A phenylalanine in a loop just past a helix marks this site on the HotDog domain-containing protein from Penicillium canescens. The binder is a 92-residue minibinder that faces it with a β-sheet. All structures and binding changes here are a computational model's predictions, not measurements.

Target: MGRITNTTSRSQGSFFQHTKEGYTPTIHLSEVGNKARAEIALSPSQGVCYYPGKLHGGYQAFLLDQLFADCCNQLFVDCCNPPVTASLTLSYHQPVPPDAELFLEAWPTKVNGRKIEMEGSIKLMDKDTGDLATVVTASALFIIPRQ

Starting binder: GKKYTAEVTGVVREEDGDEAEKIKGTATVNADLDDDVVEFEAIIEPEGETITAPATAFRQEDDDEEYWIVYAYERHNGRIYNFKFEISDDDQ

In silico complex, binder last:
């Protein structure tokens, strides 16, 4: 299975410092519809900055921004430079516990010139029923840099 | 659906390699171009191979003629292929 090593979040603050060594999400591109998918099983010991019983909203934005970028980088590789995030909008629908099993999706909805519009979501597995509840919906604009 | 044939550009790399190589080929598509985003399978023939790849077509809004830009991605025989081509009703 694929692995993502996050080395770009080396800050002196606490946002990613406590979880960097143990964070290894798996991201797969779907064979249908050119969608990117990731499954992430969080551990409370990862120490992601959060308020009591709630995964930090900024961490959720980080995960989706990373998945959007991975999707773009795999689908649009003939560009001179990789697409970069120009905007990222998240709607948070319910809190996420720090020990959650999360399922993420991302896909392009529009490509016009240098602009790539993306949509995505984070879903939480209900441990009792196995049902997936959407906890975040998101949209993003990526821009292919000029030469 | 309608049948389209187009010239394709793309890149290929080994799954464990860092270097991508430009490639050319042809694509054959059977689809209905009736939405801003259309999904289909494309049959693409680069350099003596035949690859069936899932593809997504995006309608272009900023021209005097209607066309779609198509992107396709597929892993084949230990290599990763990315393809790009354009189709329109004039190409059938």
């Amino acid at each position: 299975m694929g692995r993502i090593t996050n080395t770009t979040s080396r800050s002196q603050g606490s946002f990613f410092q406590h979880t960097k060594e143990g964070y290894t999400p798996t991201i797969h591109l779907s064979e249908v519809g050119n969608k990117a998918r990731a499954e992430i099983a969080l551990s409370p010991s990862q120490g992601v900055c959060y308020y009591p019983g709630k995964l930090h909203g900024g961490y959720q934005a980080f995960l989706l921004d990373q998945l959007f970028a991975d999707c773009c980088n795999q689908l649009f590789v003939d560009c001179c430079n990789p697409p970069v995030t120009a905007s990222l909008t998240l709607s948070y629908h319910q809190p996420v516990p720090p020990d959650a099993e999360l399922f993420l999706e991302a896909w392009p909805t529009k490509v016009n010139g240098r602009k790539i519009e993306m949509e995505g979501s984070i879903k939480l597995m209900d441990k009792d029923t196995g049902d997936l509840a959407t906890v975040v919906t998101a949209s993003a604009l990526f821009i292919i840099p000029r030469q | 659906g309608k049948k389209y044939t187009a010239e394709v550009t793309g890149v290929v790399r080994e799954e464990d390699g860092d270097e991508a190589e430009k490639i050319k080929g042809t694509a054959t598509v059977n689809a209905d171009l009736d939405d801003d985003v259309v999904e289909f399978e494309a049959i693409i023939e680069p350099e003596g191979e035949t690859i069936t790849a899932p593809a997504t077509a995006f309608r272009q809004e900023d021209d005097d003629e209607e066309y779609w830009i198509v992107y396709a991605y597929e892993r084949h025989n230990g290599r990763i292929y990315n393809f790009k081509f354009e189709i329109s009703d004039d190409d059938q």

At the start, binder Y71 rests against that phenylalanine, target F76, while binder F58 covers target P108, K110 and V111. Each mutant is built on the baseline, the best design so far, and its edits are kept only if it becomes the new baseline.

## Mutant 1: K84→E

Once K84→E is introduced, the predicted interaction weakens. The lysine, on strand 6, only grazes target D78, but glutamate puts a like charge beside it, probably causing repulsion. The binder shifts, and its Y73 leaves target L29.

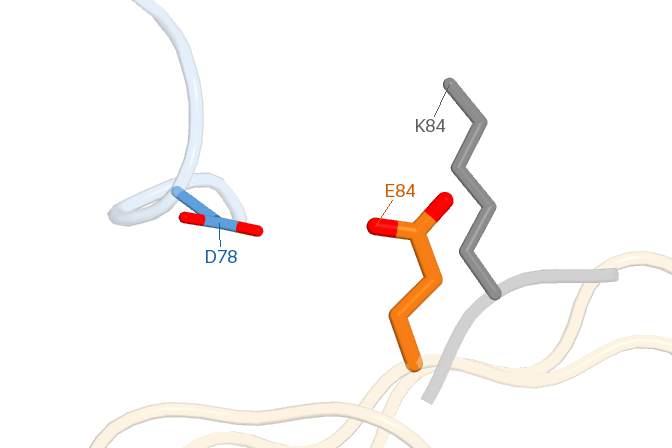
K84→E beside target D78, with the old side chain gray, the new one orange and the target blue. Here and below, any dashes link polar atoms that lie close in one sampled model; some don't hold up in repeat predictions, and the text doesn't count them.

## Mutant 2: V37→A and P54→N

The V37→A, P54→N mutant should bind more tightly, and becomes the baseline. On strand 3, alanine brushes target T109 as valine did. On strand 4, proline's packing against target E31 gives way to light asparagine contacts along target E31 to N34. Asparagine may suit this stretch by offering hydrogen-bonding groups, but neither edit can be credited alone.

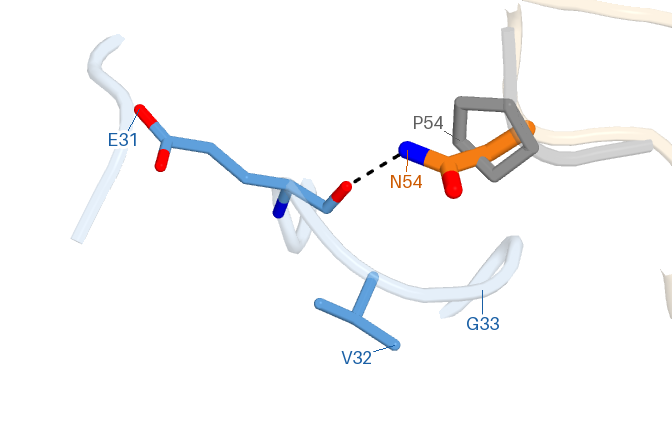
P54→N near target E31, V32 and G33, with the old binder laid onto the new pose.

## Mutant 3: Q60→E

The computed effect of Q60→E on binding is strongly detrimental. This loop glutamine hydrogen-bonds to the backbone of target V111 and G113; with glutamate, the binder cannot be placed reliably. A carboxylate lacks the amide's hydrogen-bond donor, which may be what that backbone needs.

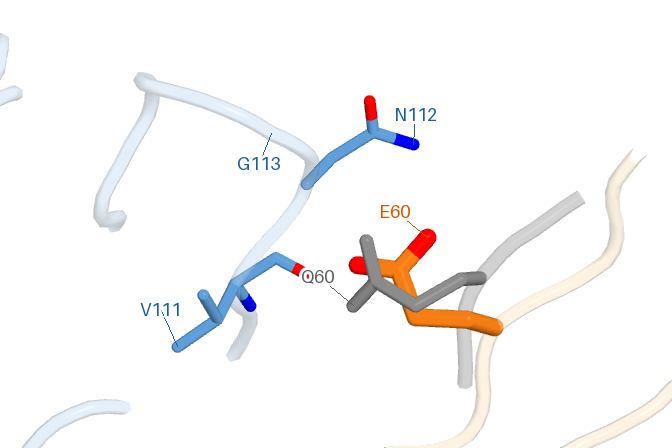
Q60→E with target V111, N112 and G113.

## Mutant 4: N77→K

Against the baseline, N77→K roughly ties on predicted affinity and is not kept. Neither side chain at this binder loop position holds a steady contact with the target, so the added charge has no evident partner.

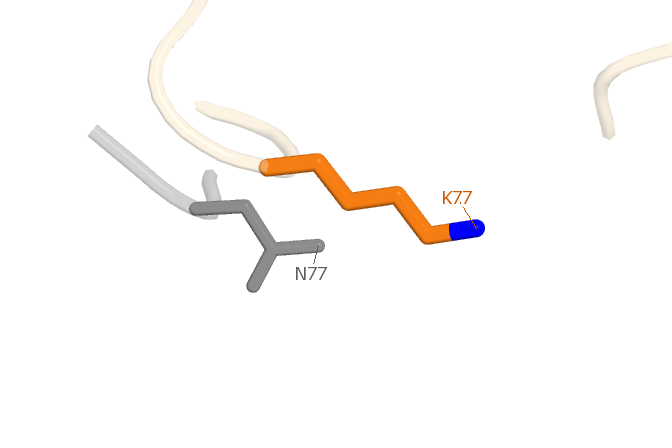
N77→K, with no target residue near enough to draw.

## Mutant 5: R59→L and Q60→S

If R59→L and Q60→S are applied, binding is expected to drop sharply. On strand 4, arginine skims target V111 and N112, and leucine only V111. Serine hydrogen-bonds to target N112 in place of glutamine's backbone bonds, perhaps because it is too short for them. The binder shifts, bringing its Y71 against target L75. Either edit could be responsible.

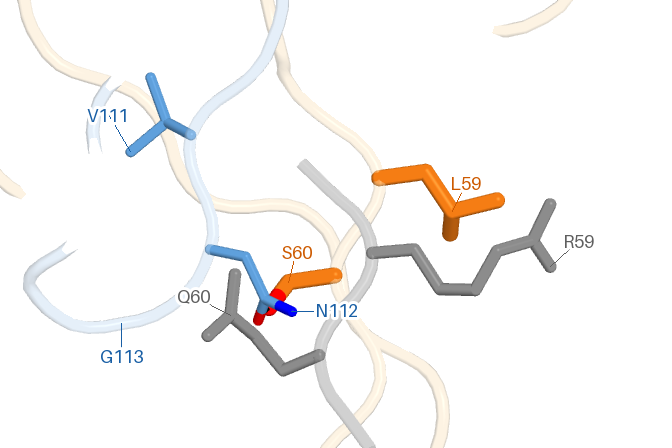
Q60→S and R59→L with target V111, N112 and G113.

## Mutant 6: Q60→T

Scoring Q60→T suggests much poorer binding. Glutamine's bonds to the target backbone are removed, and the model finds no dependable placement. Threonine can donate a hydrogen bond but is short, so reach probably matters too.

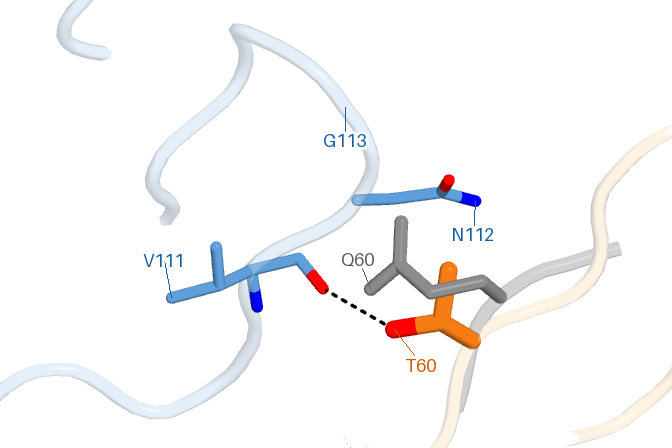
Q60→T with target V111, N112 and G113.

## Mutant 7: E39→Q

With E39→Q in place, the modelled interaction strengthens, giving a new baseline. On strand 3, glutamate lies against target G33, whereas glutamine covers both V32 and G33. A neutral amide may sit more easily by this loop, which carries target E31. Elsewhere, binder K84 settles against target D78, and binder Y73 loses target L29.

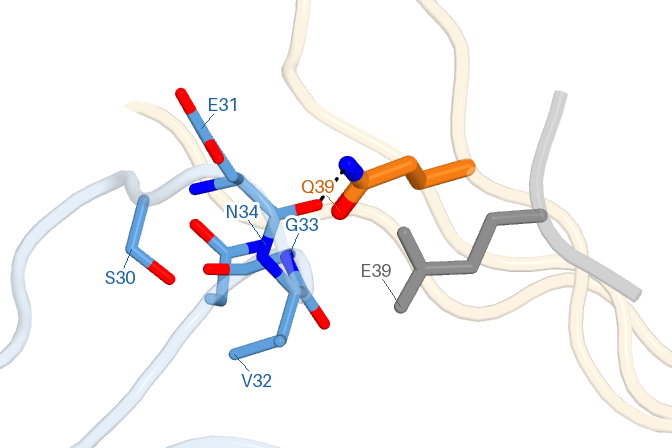
E39→Q along target S30 to N34.

## Mutant 8: R59→I

The R59→I mutant should bind far less tightly. Isoleucine keeps arginine's light touch on target V111 but not on N112, too little change to explain the result. The binder also shifts: its Q39 leaves target V32 and G33, and its Y73 replaces its N54 against target L29. Arginine may help maintain the binding orientation.

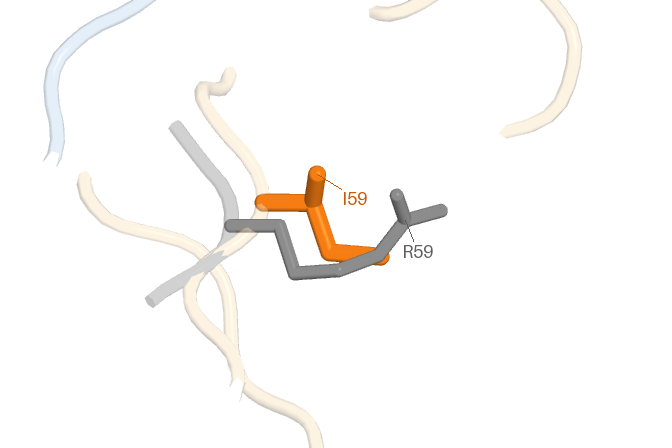
R59→I, with no target residue near enough to draw.

## Mutant 9: E19→M and K84→E

The predicted effect of E19→M with K84→E is unfavorable. Binder loop position 19 has no lasting target contact with either residue. K84, which now forms a salt bridge with target D78, is replaced by a like charge. That is the likelier cause, since K84→E alone also lost ground.

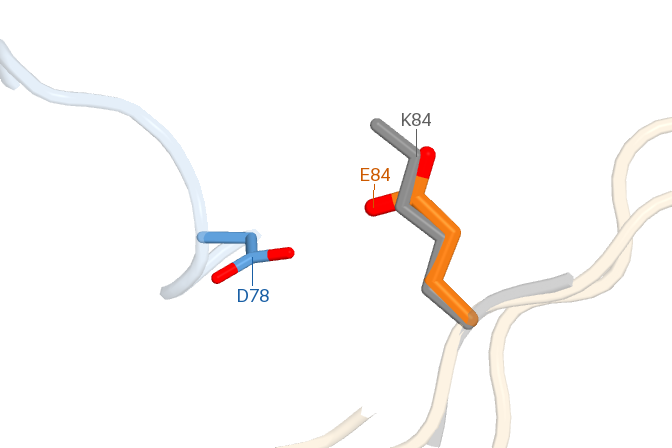
K84→E beside target D78.

## Mutant 10: A20→Y and A37→V

Against the baseline, A20→Y with A37→V loses heavily on predicted affinity. Tyrosine reaches target V77 from a loop position that had no steady contact, and valine grazes target T109 as alanine did. The binder moves, costing its Q39 the contact with target V32, and its N54 both target L29 and a backbone hydrogen bond to target N34. Either larger residue might displace it.

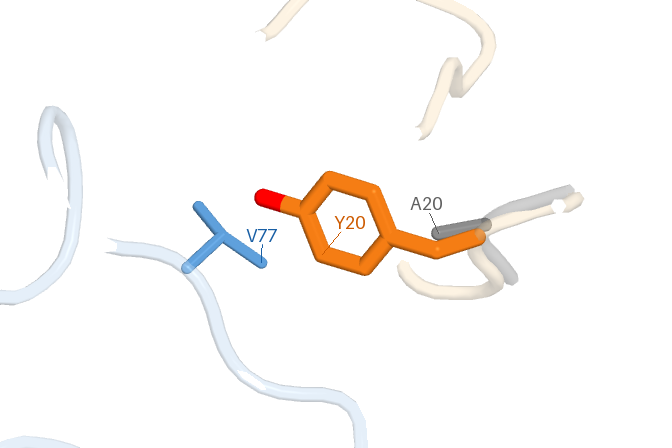
A20→Y with target V77, with the old binder laid onto the new pose.

## Mutant 11: N82→M

If N82→M is applied, predicted binding falls steeply. On strand 6, asparagine lies against target V77 and hydrogen-bonds to the backbone of target Q74. Methionine keeps only the packing, suggesting that the polar bond anchors this spot. The binder shifts, its V11 leaving target V77 and its N54 losing target L29 and N34.

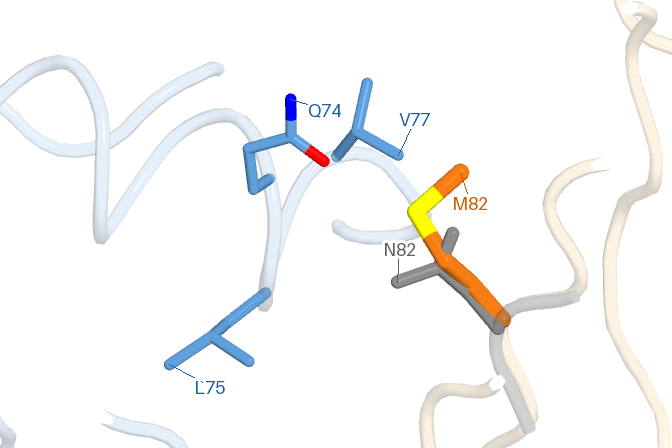
N82→M with target Q74, L75 and V77.

## Mutant 12: E19→Q and Q39→E

Scoring E19→Q with Q39→E points to much weaker binding. Position 19 still makes no steady contact. Glutamate at 39 gives up target V32 and G33 and only brushes target N34. This reverses an earlier favorable edit, making it the likelier cause.

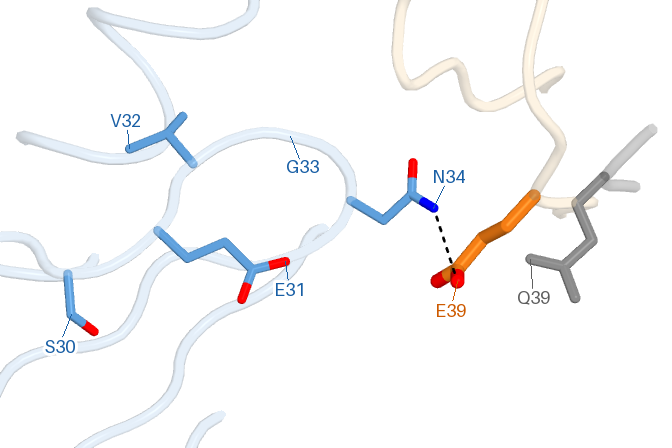
Q39→E along target S30 to N34.

## Mutant 13: R59→Q and K84→R

Once R59→Q and K84→R are introduced, the computed interaction weakens greatly. Glutamine at 59 skims target V111 but no longer N112. Arginine at 84 keeps the positive charge yet loses the salt bridge to target D78. The binder shifts, and its Q39 and N54 lose their packing, as with R59→I, so the loss cannot be pinned on position 84.

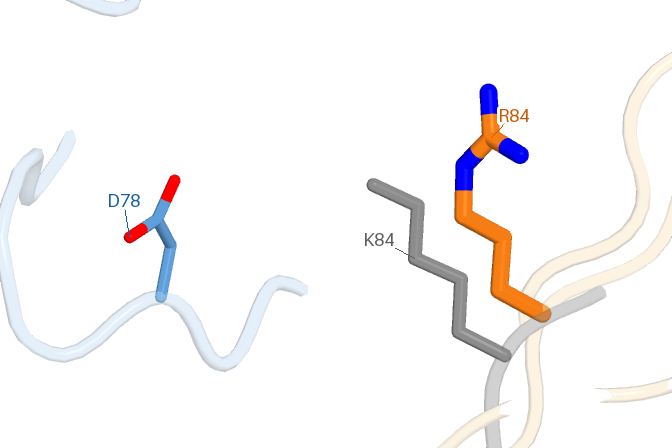
K84→R with target D78.

## Mutant 14: Y71→L

The Y71→L mutant should bind less tightly than the baseline. On strand 5, tyrosine rests against target F76, and leucine touches both L75 and F76. However, the binder shifts, its Q39 leaving target V32 and G33 and its N54 leaving target L29. The aromatic ring may seat the sheet better.

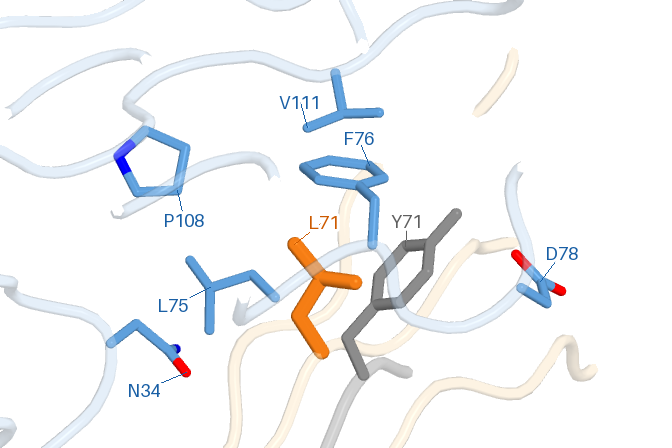
Y71→L among target residues including L75, F76 and V111.

## Mutant 15: A55→T

The modelled effect of A55→T is severely detrimental. On strand 4, alanine just reaches target N34, while threonine also brushes V32 and G33. The binder moves, and although its Y73 gains target L29 and Q74, its Q39 and V11 lose their packing. A branched side chain may crowd the target loop.

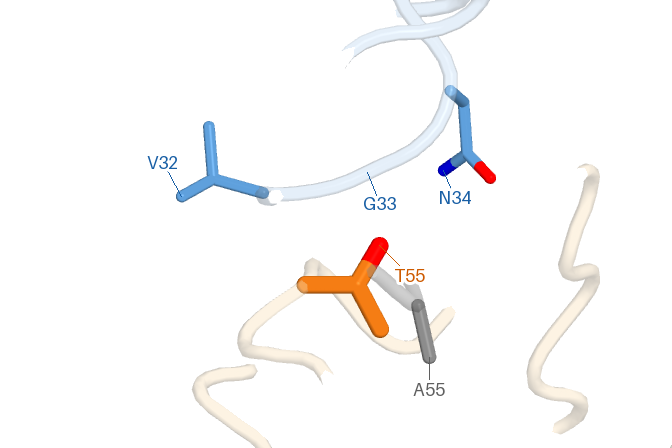
A55→T near target V32, G33 and N34, with the old binder laid onto the new pose.

## Mutant 16: A37→T

Against the baseline, A37→T loses badly on predicted affinity. Alanine's slight contact with target T109 disappears, which hardly explains so large a loss. Binder Q39 and N54 also lose their packing, so the bulkier, polar residue may act indirectly.

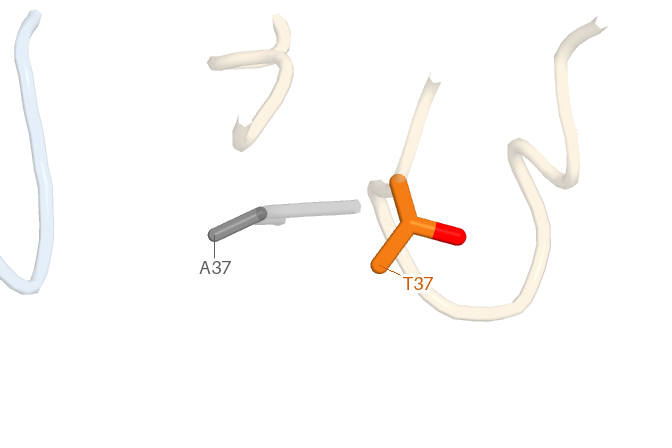
A37→T, with the old binder laid onto the new pose and no target residue near enough to draw.

## Mutant 17: A37→G and Q39→E

If A37→G and Q39→E are applied, binding is expected to go far down. Glycine still grazes target T109, but glutamate trades target V32 and G33 for faint contacts with N34 and K35. The binder shifts, its N54 losing target L29 and N34, and its Y73 losing target I27. Glycine may loosen the strand, though the restored charge could also account for the loss.

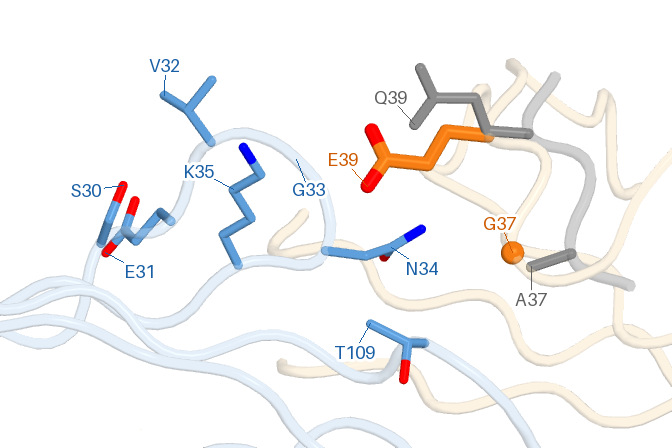
Q39→E and A37→G with target S30 to K35 and T109.

## The resulting design

The best design is mutant 7, carrying V37→A, P54→N and E39→Q. It is predicted to bind far better than the start, with a confidently modelled interface.

Final binder: GKKYTAEVTGVVREEDGDEAEKIKGTATVNADLDDDAVQFEAIIEPEGETITANATAFRQEDDDEEYWIVYAYERHNGRIYNFKFEISDDDQ

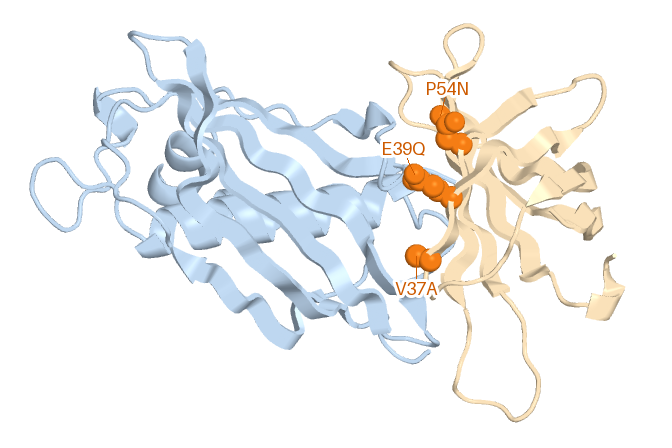
The final complex, with the target pale blue, the binder pale orange and side chains that differ from the start as orange spheres.

## What this target wants

The predictions favor amides that hydrogen-bond to the target backbone: binder Q60 to target V111 and G113, and binder N82 to target Q74. They also favor neutral Q39 against target V32 and G33, lysine at binder 84 opposite target D78, and aromatic Y71 against target F76. Binder N54, against target L29 and N34, is supported only together with A37.

Binder F58 covers target P108 to V111, binder E61 pairs with target K110, binder Y73 meets target I27 and L75, and binder V11 meets target V77, though none of these positions is varied.

The predictions argue against glutamate at binder 39, 60 or 84, short side chains at 60, methionine at 82, threonine in place of A37 or A55, and replacing R59. Even lightly touching positions appear to matter, and a new local contact can come with a worse fit across the sheet.